User: The site on this target, the osmotically inducible protein OsmC from Flavobacteriales, is mostly helical and mixes aromatic rings and small alanines with charged and polar side chains. How can a nanobody cover the greasy parts while satisfying the polar ones?

Target: MTITVKFDENNQIVPFSNEKKITINDSPFLLFLASAGMCAAYYAREFIQNRQLPLENVTIIETILYNNLTHMAENINIHVELPESFPVKYKNAIKSAIAGCTVKRHLSNPPSFEIETSLD

Starting nanobody: QVQLQESGGGLVQPGGSLRLSCAASGSISSNNDMGWYRQTPGNQRELVATIDTDGNAFYADSLKGRFTISRENAENTVYLQMNSLKPEDTAIYYCKYLDYGYGFGPPSYWGQGTQVTVSS

This is the structural model for those sequences.
Amino acid sequence: MTITVKFDENNQIVPFSNEKKITINDSPFLLFLASAGMCAAYYAREFIQNRQLPLENVTIIETILYNNLTHMAENINIHVELPESFPVKYKNAIKSAIAGCTVKRHLSNPPSFEIETSLD
Amino acid sequence: QVQLQESGGGLVQPGGSLRLSCAASGSISSNNDMGWYRQTPGNQRELVATIDTDGNAFYADSLKGRFTISRENAENTVYLQMNSLKPEDTAIYYCKYLDYGYGFGPPSYWGQGTQVTVSS
Repeated sequence: MTITVKFDENNQIVPFSNEKKITINDSPFLLFLASAGMCAAYYAREFIQNRQLPLENVTIIETILYNNLTHMAENINIHVELPESFPVKYKNAIKSAIAGCTVKRHLSNPPSFEIETSLD
Repeated sequence: QVQLQESGGGLVQPGGSLRLSCAASGSISSNNDMGWYRQTPGNQRELVATIDTDGNAFYADSLKGRFTISRENAENTVYLQMNSLKPEDTAIYYCKYLDYGYGFGPPSYWGQGTQVTVSS
């Protein structure tokens, strides 16, 4: 399963699944998976803009290993495609910047859940 | 929150040298960029140099070879050594801190600025 995240002409973050834009009307689980790629894109954008580099042709490719027996995502891989004009010596630095993304950190150390009901 | 204190600006003759410093304090992460921007009246701030916590430096193309950025991680301090100064280097120099490991996205902080004036 693949989610692609791109930047539009206003440098806004846009996620795609099967070449279709992901919107608020998509399933909550797809939105959850998209948030990981979008967060990576947010951190990549800040890194790139802090160096006055262009966002043109920068693409985040999120690959999800989904287990059809358990119905669980088992692995999320984030790959950042960079244009040939991007300085090669900074490829590892941008990866380190993205590794700090808040969504990834919450998945690594998740909050506890408490579910309650009431009748009125 | 992060506070930035710049110093080292002043008046210098063409061909001279200055060393700017900027100390960061507060909630400092282990994954950040520190750097220098400069601004002349009526213009946007322009990148001078940035350096990550691993010491990887990036310089604006127009400044290649005359300026050197460095940092001391134990003191969260960034330095800009400016050599062979020209009148066109006259500007307010701002320290910038960008934190990849904190908050709701990577926050950035700016110092108050230090004036550099190059005139005969």

Reply: Every structure and outcome here is computed, with no lab measurement behind it. Mutations are always in the nanobody, and numbering is sequential along each chain, not an antibody scheme.

User: True or false: Phe58Leu, Leu98Asn and Tyr100Lys together strengthen binding.

Reply: False; predicted binding gets far weaker. Originally, Phe58 in CDR2 lies against target Arg51, Leu53 and Tyr90. In CDR3, Leu98 meets target Glu46 and Asn50, while Tyr100 covers target Phe47 and Ala97 and hydrogen-bonds to Arg51. The mutant has no reliable pose, and no single mutation can be blamed.

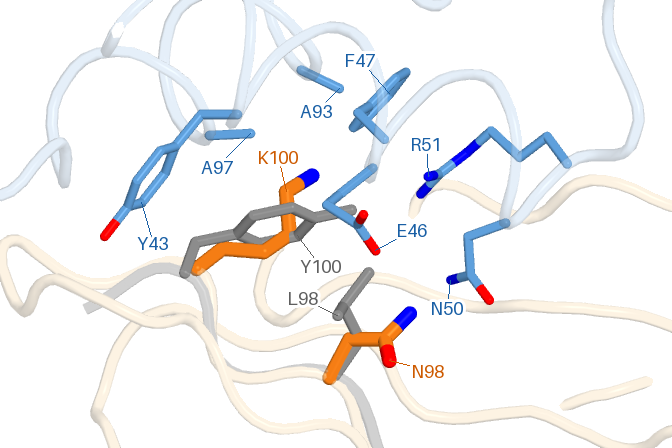
Tyr100Lys and Leu98Asn overlaid on the earlier pose near target Glu46, Phe47 and Asn50, with old side chains gray, new ones orange and target residues blue. Dashes in these pictures mark polar contacts in a single prediction; only those that persist from model to model count as bonds in the text.

User: What happens to affinity with Phe104Pro in CDR3?

Reply: Predicted affinity falls. Phe104 only grazes target Tyr42 and proline makes no lasting contact, but nearby Pro106 loses target Tyr42 and Tyr43, suggesting a shifted loop.

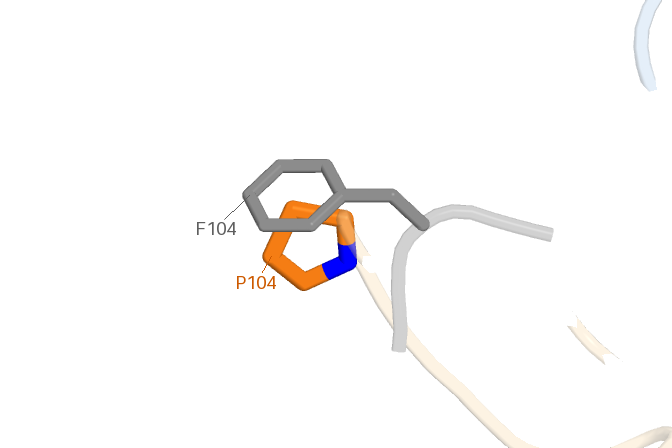
Phe104Pro, with no target residue close enough to draw.

User: Which way, if any, would Tyr100His move binding?

Reply: Sharply downward in the prediction, leaving no dependable pose. The smaller, more polar histidine probably cannot replace tyrosine's fit against target Phe47 and Ala97.

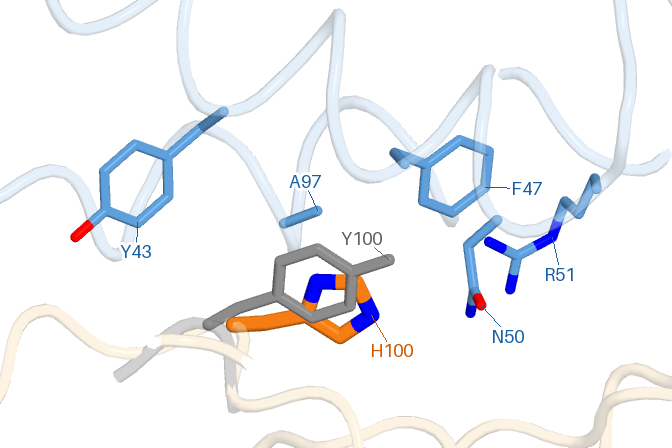
Tyr100His overlaid on the earlier pose near target Phe47, Arg51 and Ala97.

User: Leu98Ile: keep or toss?

Reply: Toss; modelled binding is far worse and the pose uncertain. Isoleucine is just as greasy but branches nearer the backbone, so the fit against target Glu46 and Asn50 seems to depend on shape.

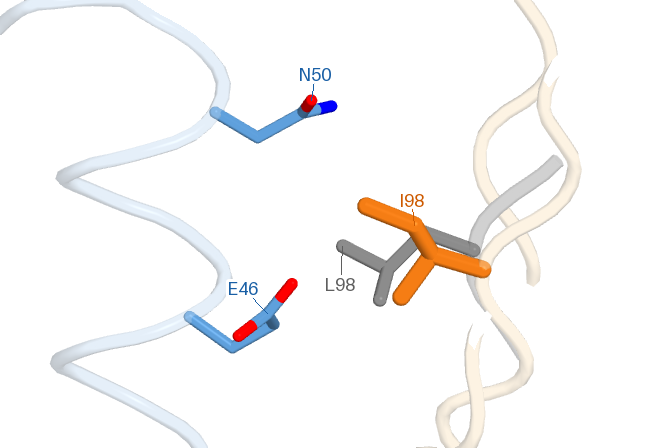
Leu98Ile beside target Glu46 and Asn50.

User: True or false: Tyr100Phe, Phe104Gly and Pro106Leu together strengthen binding.

Reply: False; predicted binding drops steeply, with no trustworthy pose. The mutant removes Tyr100's hydroxyl, Phe104's ring and the proline resting on target Tyr42, Tyr43 and Glu46, so the hydroxyl's own worth stays unknown.

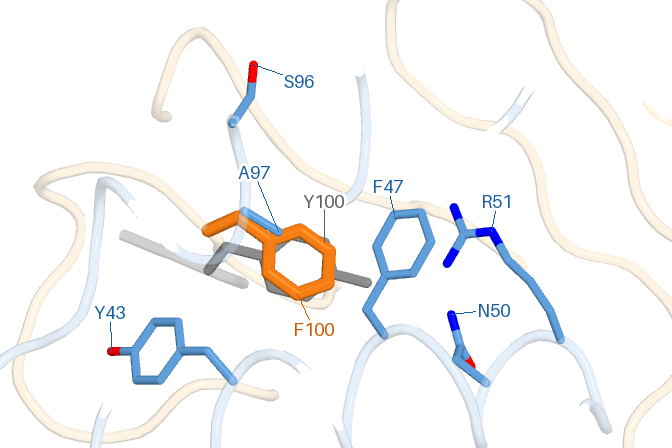
Tyr100Phe near target Phe47, Arg51 and Ala97.

User: What does Pro107Glu in CDR3 do to affinity?

Reply: Predicted affinity rises, making this the best design so far. Neither residue holds a steady target contact, so the effect looks indirect, perhaps through a freer loop. The backbones of binder Ala57 and Gly103 gain hydrogen bonds to target Lys89 and Arg105 respectively, although Tyr100 loses its bond to target Arg51.

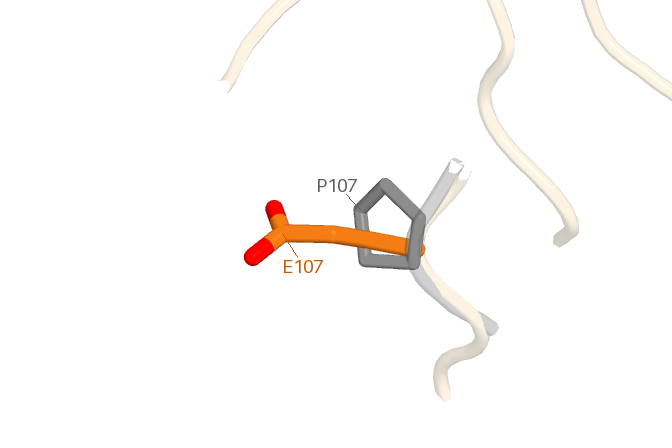
Pro107Glu, with no target residue within drawing range.

User: Where would Leu98Met, Tyr100Asp and Pro106Leu together move binding?

Reply: Far downward, by prediction, and no convincing pose remains. Aspartate would put a charge where Tyr100 covers target Tyr43, Phe47 and Ala97, a plausible cost, but the other mutations also replace interface residues.

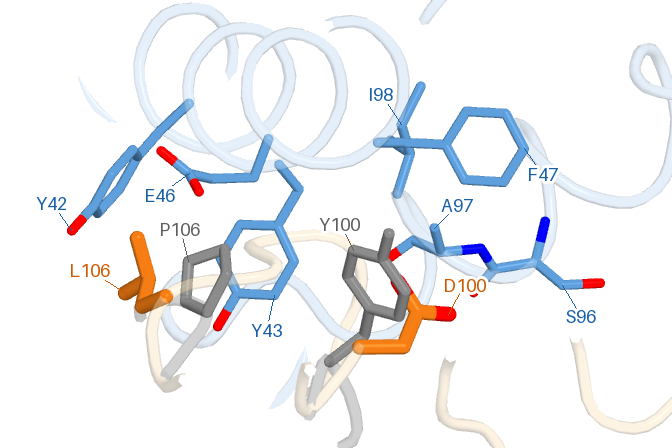
Tyr100Asp and Pro106Leu overlaid on the earlier pose near target Tyr42, Tyr43, Glu46 and Phe47.

User: Phe104Pro, now alongside Glu107: keep or toss?

Reply: Keep; predicted binding improves, and this becomes the best design so far. Both residues merely brush the target around Tyr42, Tyr43 and Thr102, while binder Phe58 gains target Gln52. The contacts hardly explain the reversal; perhaps the loop accepts this proline only once Pro107 is gone.

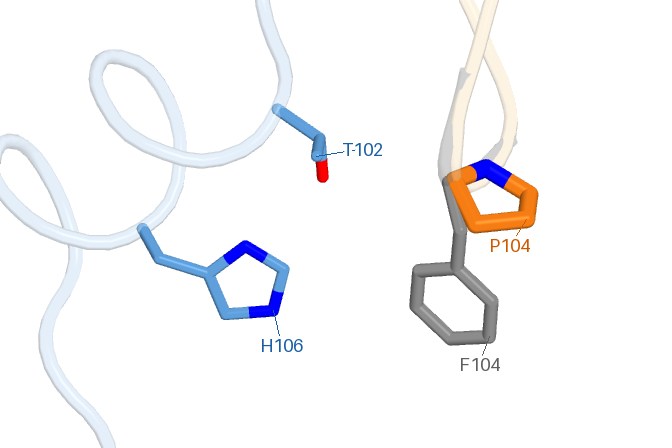
Phe104Pro near target Thr102 and His106.

User: True or false: Tyr100Trp strengthens binding.

Reply: False; computed binding is far weaker, without a credible pose. Since histidine also fares badly, the space by target Tyr43, Phe47 and Ala97 seems to need a particular ring size and shape.

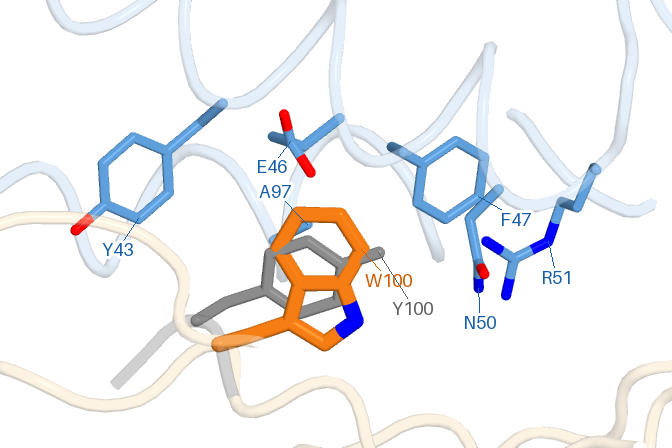
Tyr100Trp among target Tyr43, Phe47 and Ala97.

User: What happens to affinity with Phe58Asn, Pro104Phe and Pro106Val?

Reply: It is predicted to fall. Position 58 trades packing on target Arg51 and Gln52 for a hydrogen bond to Arg51's backbone. Phe104 reaches target His106, while Val106 keeps target Tyr43 and Glu46 but misses Tyr42. The new contacts apparently do not repay the losses.

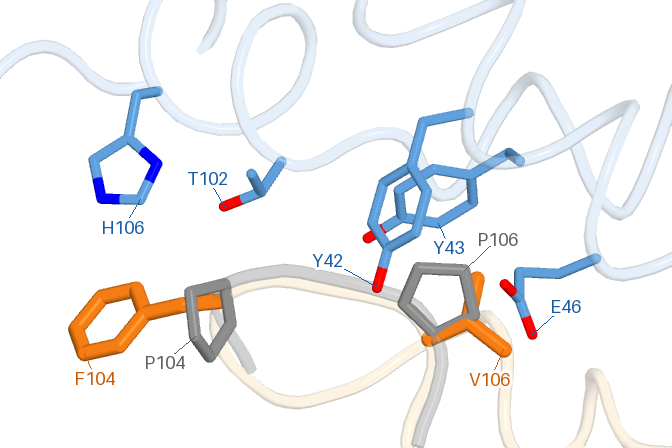
Pro106Val and Pro104Phe near target Tyr42, Tyr43, Glu46 and His106.

User: In what direction would Asn56Tyr, Tyr100Ser and Gly103Leu move binding?

Reply: Steeply downward in the prediction, with the pose unresolved. Serine lacks Tyr100's ring, but the mutant also alters Asn56, which rests on target Tyr90, and Gly103, which bonds to target Arg105, so the blame cannot be divided.

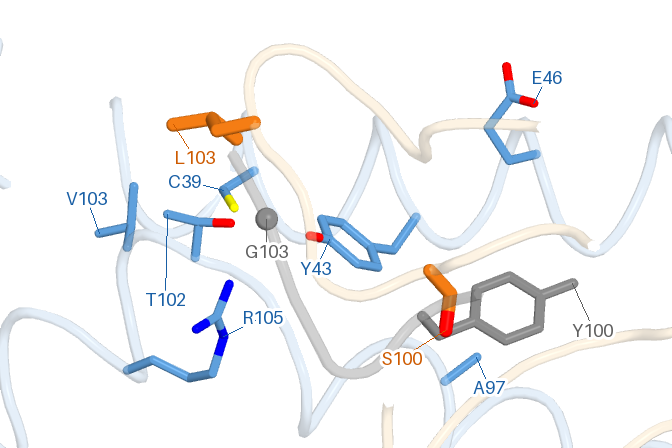
Tyr100Ser and Gly103Leu near target Tyr43, Ala97 and Arg105.

User: Thr50Gln, Asp52Asn and Gly105Asn: keep or toss?

Reply: Toss; predicted binding is far worse. In CDR2, Gln50 keeps threonine's hydrogen bond to target Asn50 and adds another to its backbone, while Asn52 loosens aspartate's contact with target Ala93. In CDR3, Asn105 settles on target Tyr42, and elsewhere Phe58 loses target Gln52. These contacts do not explain so large a drop.

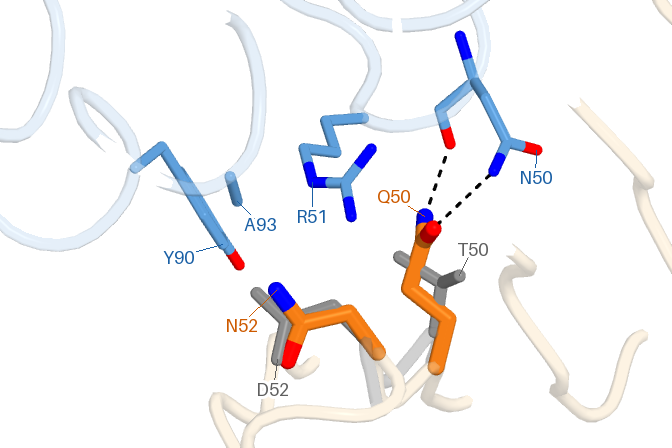
Thr50Gln and Asp52Asn near target Asn50, Arg51 and Ala93.

User: True or false: Gly105Leu strengthens binding.

Reply: False; modelled binding gets weaker. Leucine rests on target Tyr42, which glycine only skims, but binder Asp52 loses target Ala93 and Phe58 shifts from target Gln52 to Tyr90. The nanobody may be sitting less well overall.

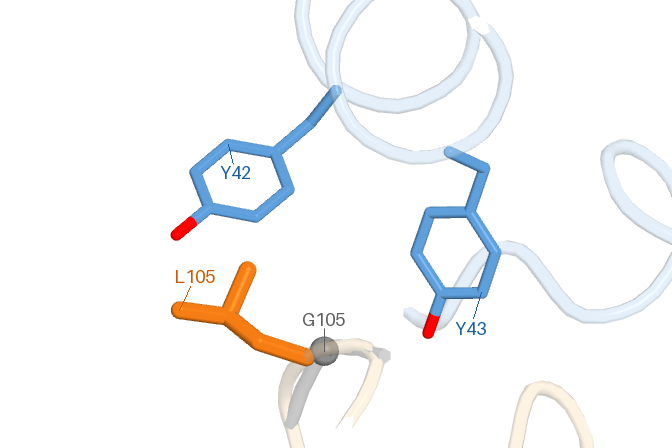
Gly105Leu beside target Tyr42 and Tyr43.

User: What happens to affinity with Asp52Glu?

Reply: Predicted affinity holds steady, so Asp52 stays. Either acid rests on target Ala93, whose methyl group offers a charge nothing. A new hydrogen bond from binder Asn56 to target Lys89's backbone brings no clear gain.

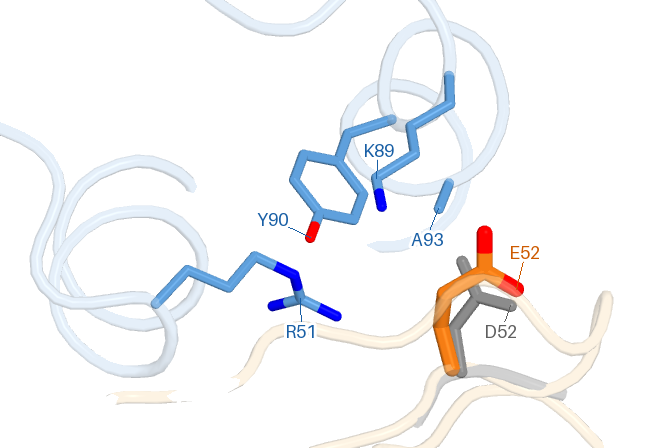
Asp52Glu near target Arg51, Tyr90 and Ala93.

User: Which way would Asp33Glu, Asp52Trp and Gly105His move binding?

Reply: Upward, by prediction, and all three enter the best design so far. Glu33 in CDR1 preserves aspartate's hydrogen bond to target Asn50 and salt bridge with Arg51. Trp52 extends beyond target Ala93 to Phe47 and Ala97, and His105 leans on target Tyr42. A broad ring over that nonpolar patch is a plausible source of the gain, though it is not tested alone.

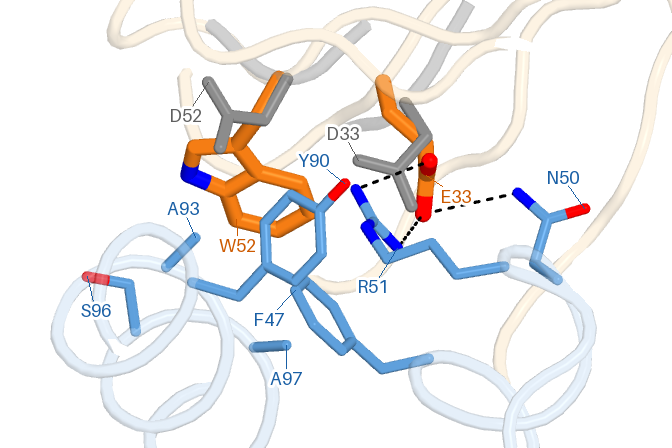
Asp52Trp and Asp33Glu near target Phe47, Asn50, Arg51, Ala93 and Ala97.

User: His105Gly: keep or toss?

Reply: Either; predicted binding is about the same, and His105 stays. Glycine gives up the packing on target Tyr42 at no clear cost, so the preceding gain probably comes from Trp52, Glu33 or both.

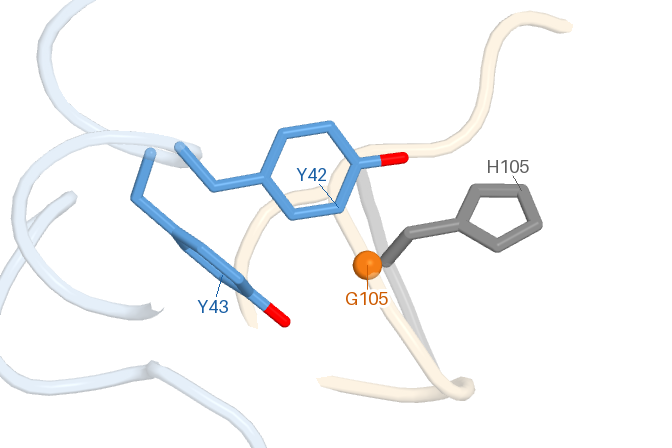
His105Gly beside target Tyr42 and Tyr43.

User: True or false: Gly103Leu strengthens binding.

Reply: False; predicted binding weakens. The backbone hydrogen bond to target Arg105 survives, but binder His105 leaves target Tyr42. That contact seems dispensable, so the cost may lie in losing glycine's flexibility.

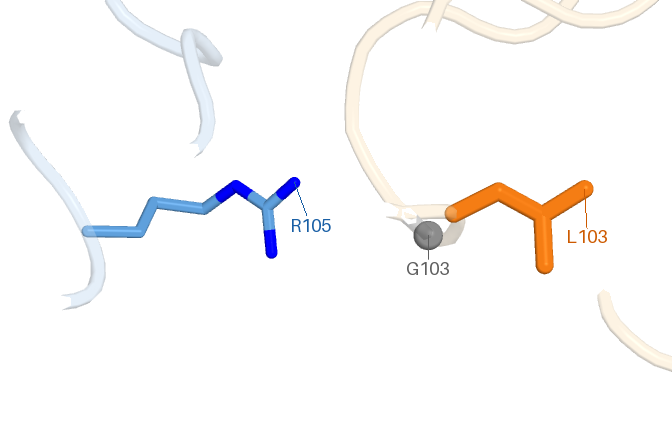
Gly103Leu beside target Arg105.

User: Which design comes out best, and what does this target want?

Reply: The best carries Asp33Glu, Asp52Trp, Phe104Pro, Gly105His and Pro107Glu. It has a confidently modelled interface and is predicted to bind far better than the start.

Final nanobody: QVQLQESGGGLVQPGGSLRLSCAASGSISSNNEMGWYRQTPGNQRELVATIWTDGNAFYADSLKGRFTISRENAENTVYLQMNSLKPEDTAIYYCKYLDYGYGPHPESYWGQGTQVTVSS

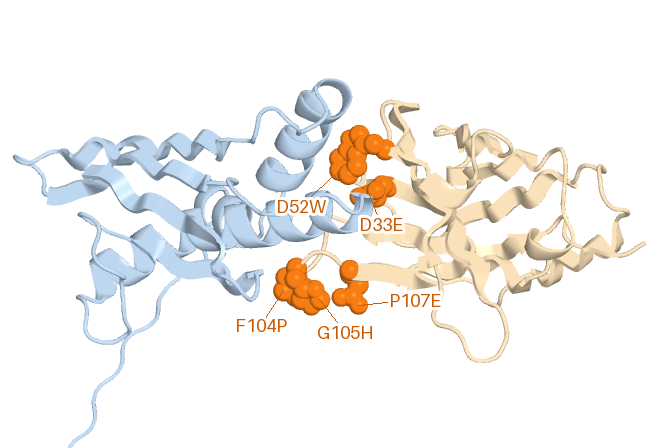
The final complex, with the target pale blue, the nanobody pale orange and side chains that differ from the start as orange spheres.

The predictions favor well-fitted nonpolar cover: Tyr100 over target Tyr43, Phe47 and Ala97, Leu98 against target Glu46 and Asn50, and probably Trp52 across target Phe47, Ala93 and Ala97. Phe58 and Pro106 pack on either flank, though neither is tested alone. On the polar side, the best design pairs an acid at 33 with target Arg51, and Glu33, Tyr37 and Lys96 all hydrogen-bond to target Asn50.

In CDR3, the predictions favor glycine at 103, glycine or histidine at 105, and Glu107, with Pro104 only after that change. They argue against replacing Tyr100 or Leu98, even with similar side chains, against leucine at 103 or 105, and against assuming that an added contact raises predicted affinity.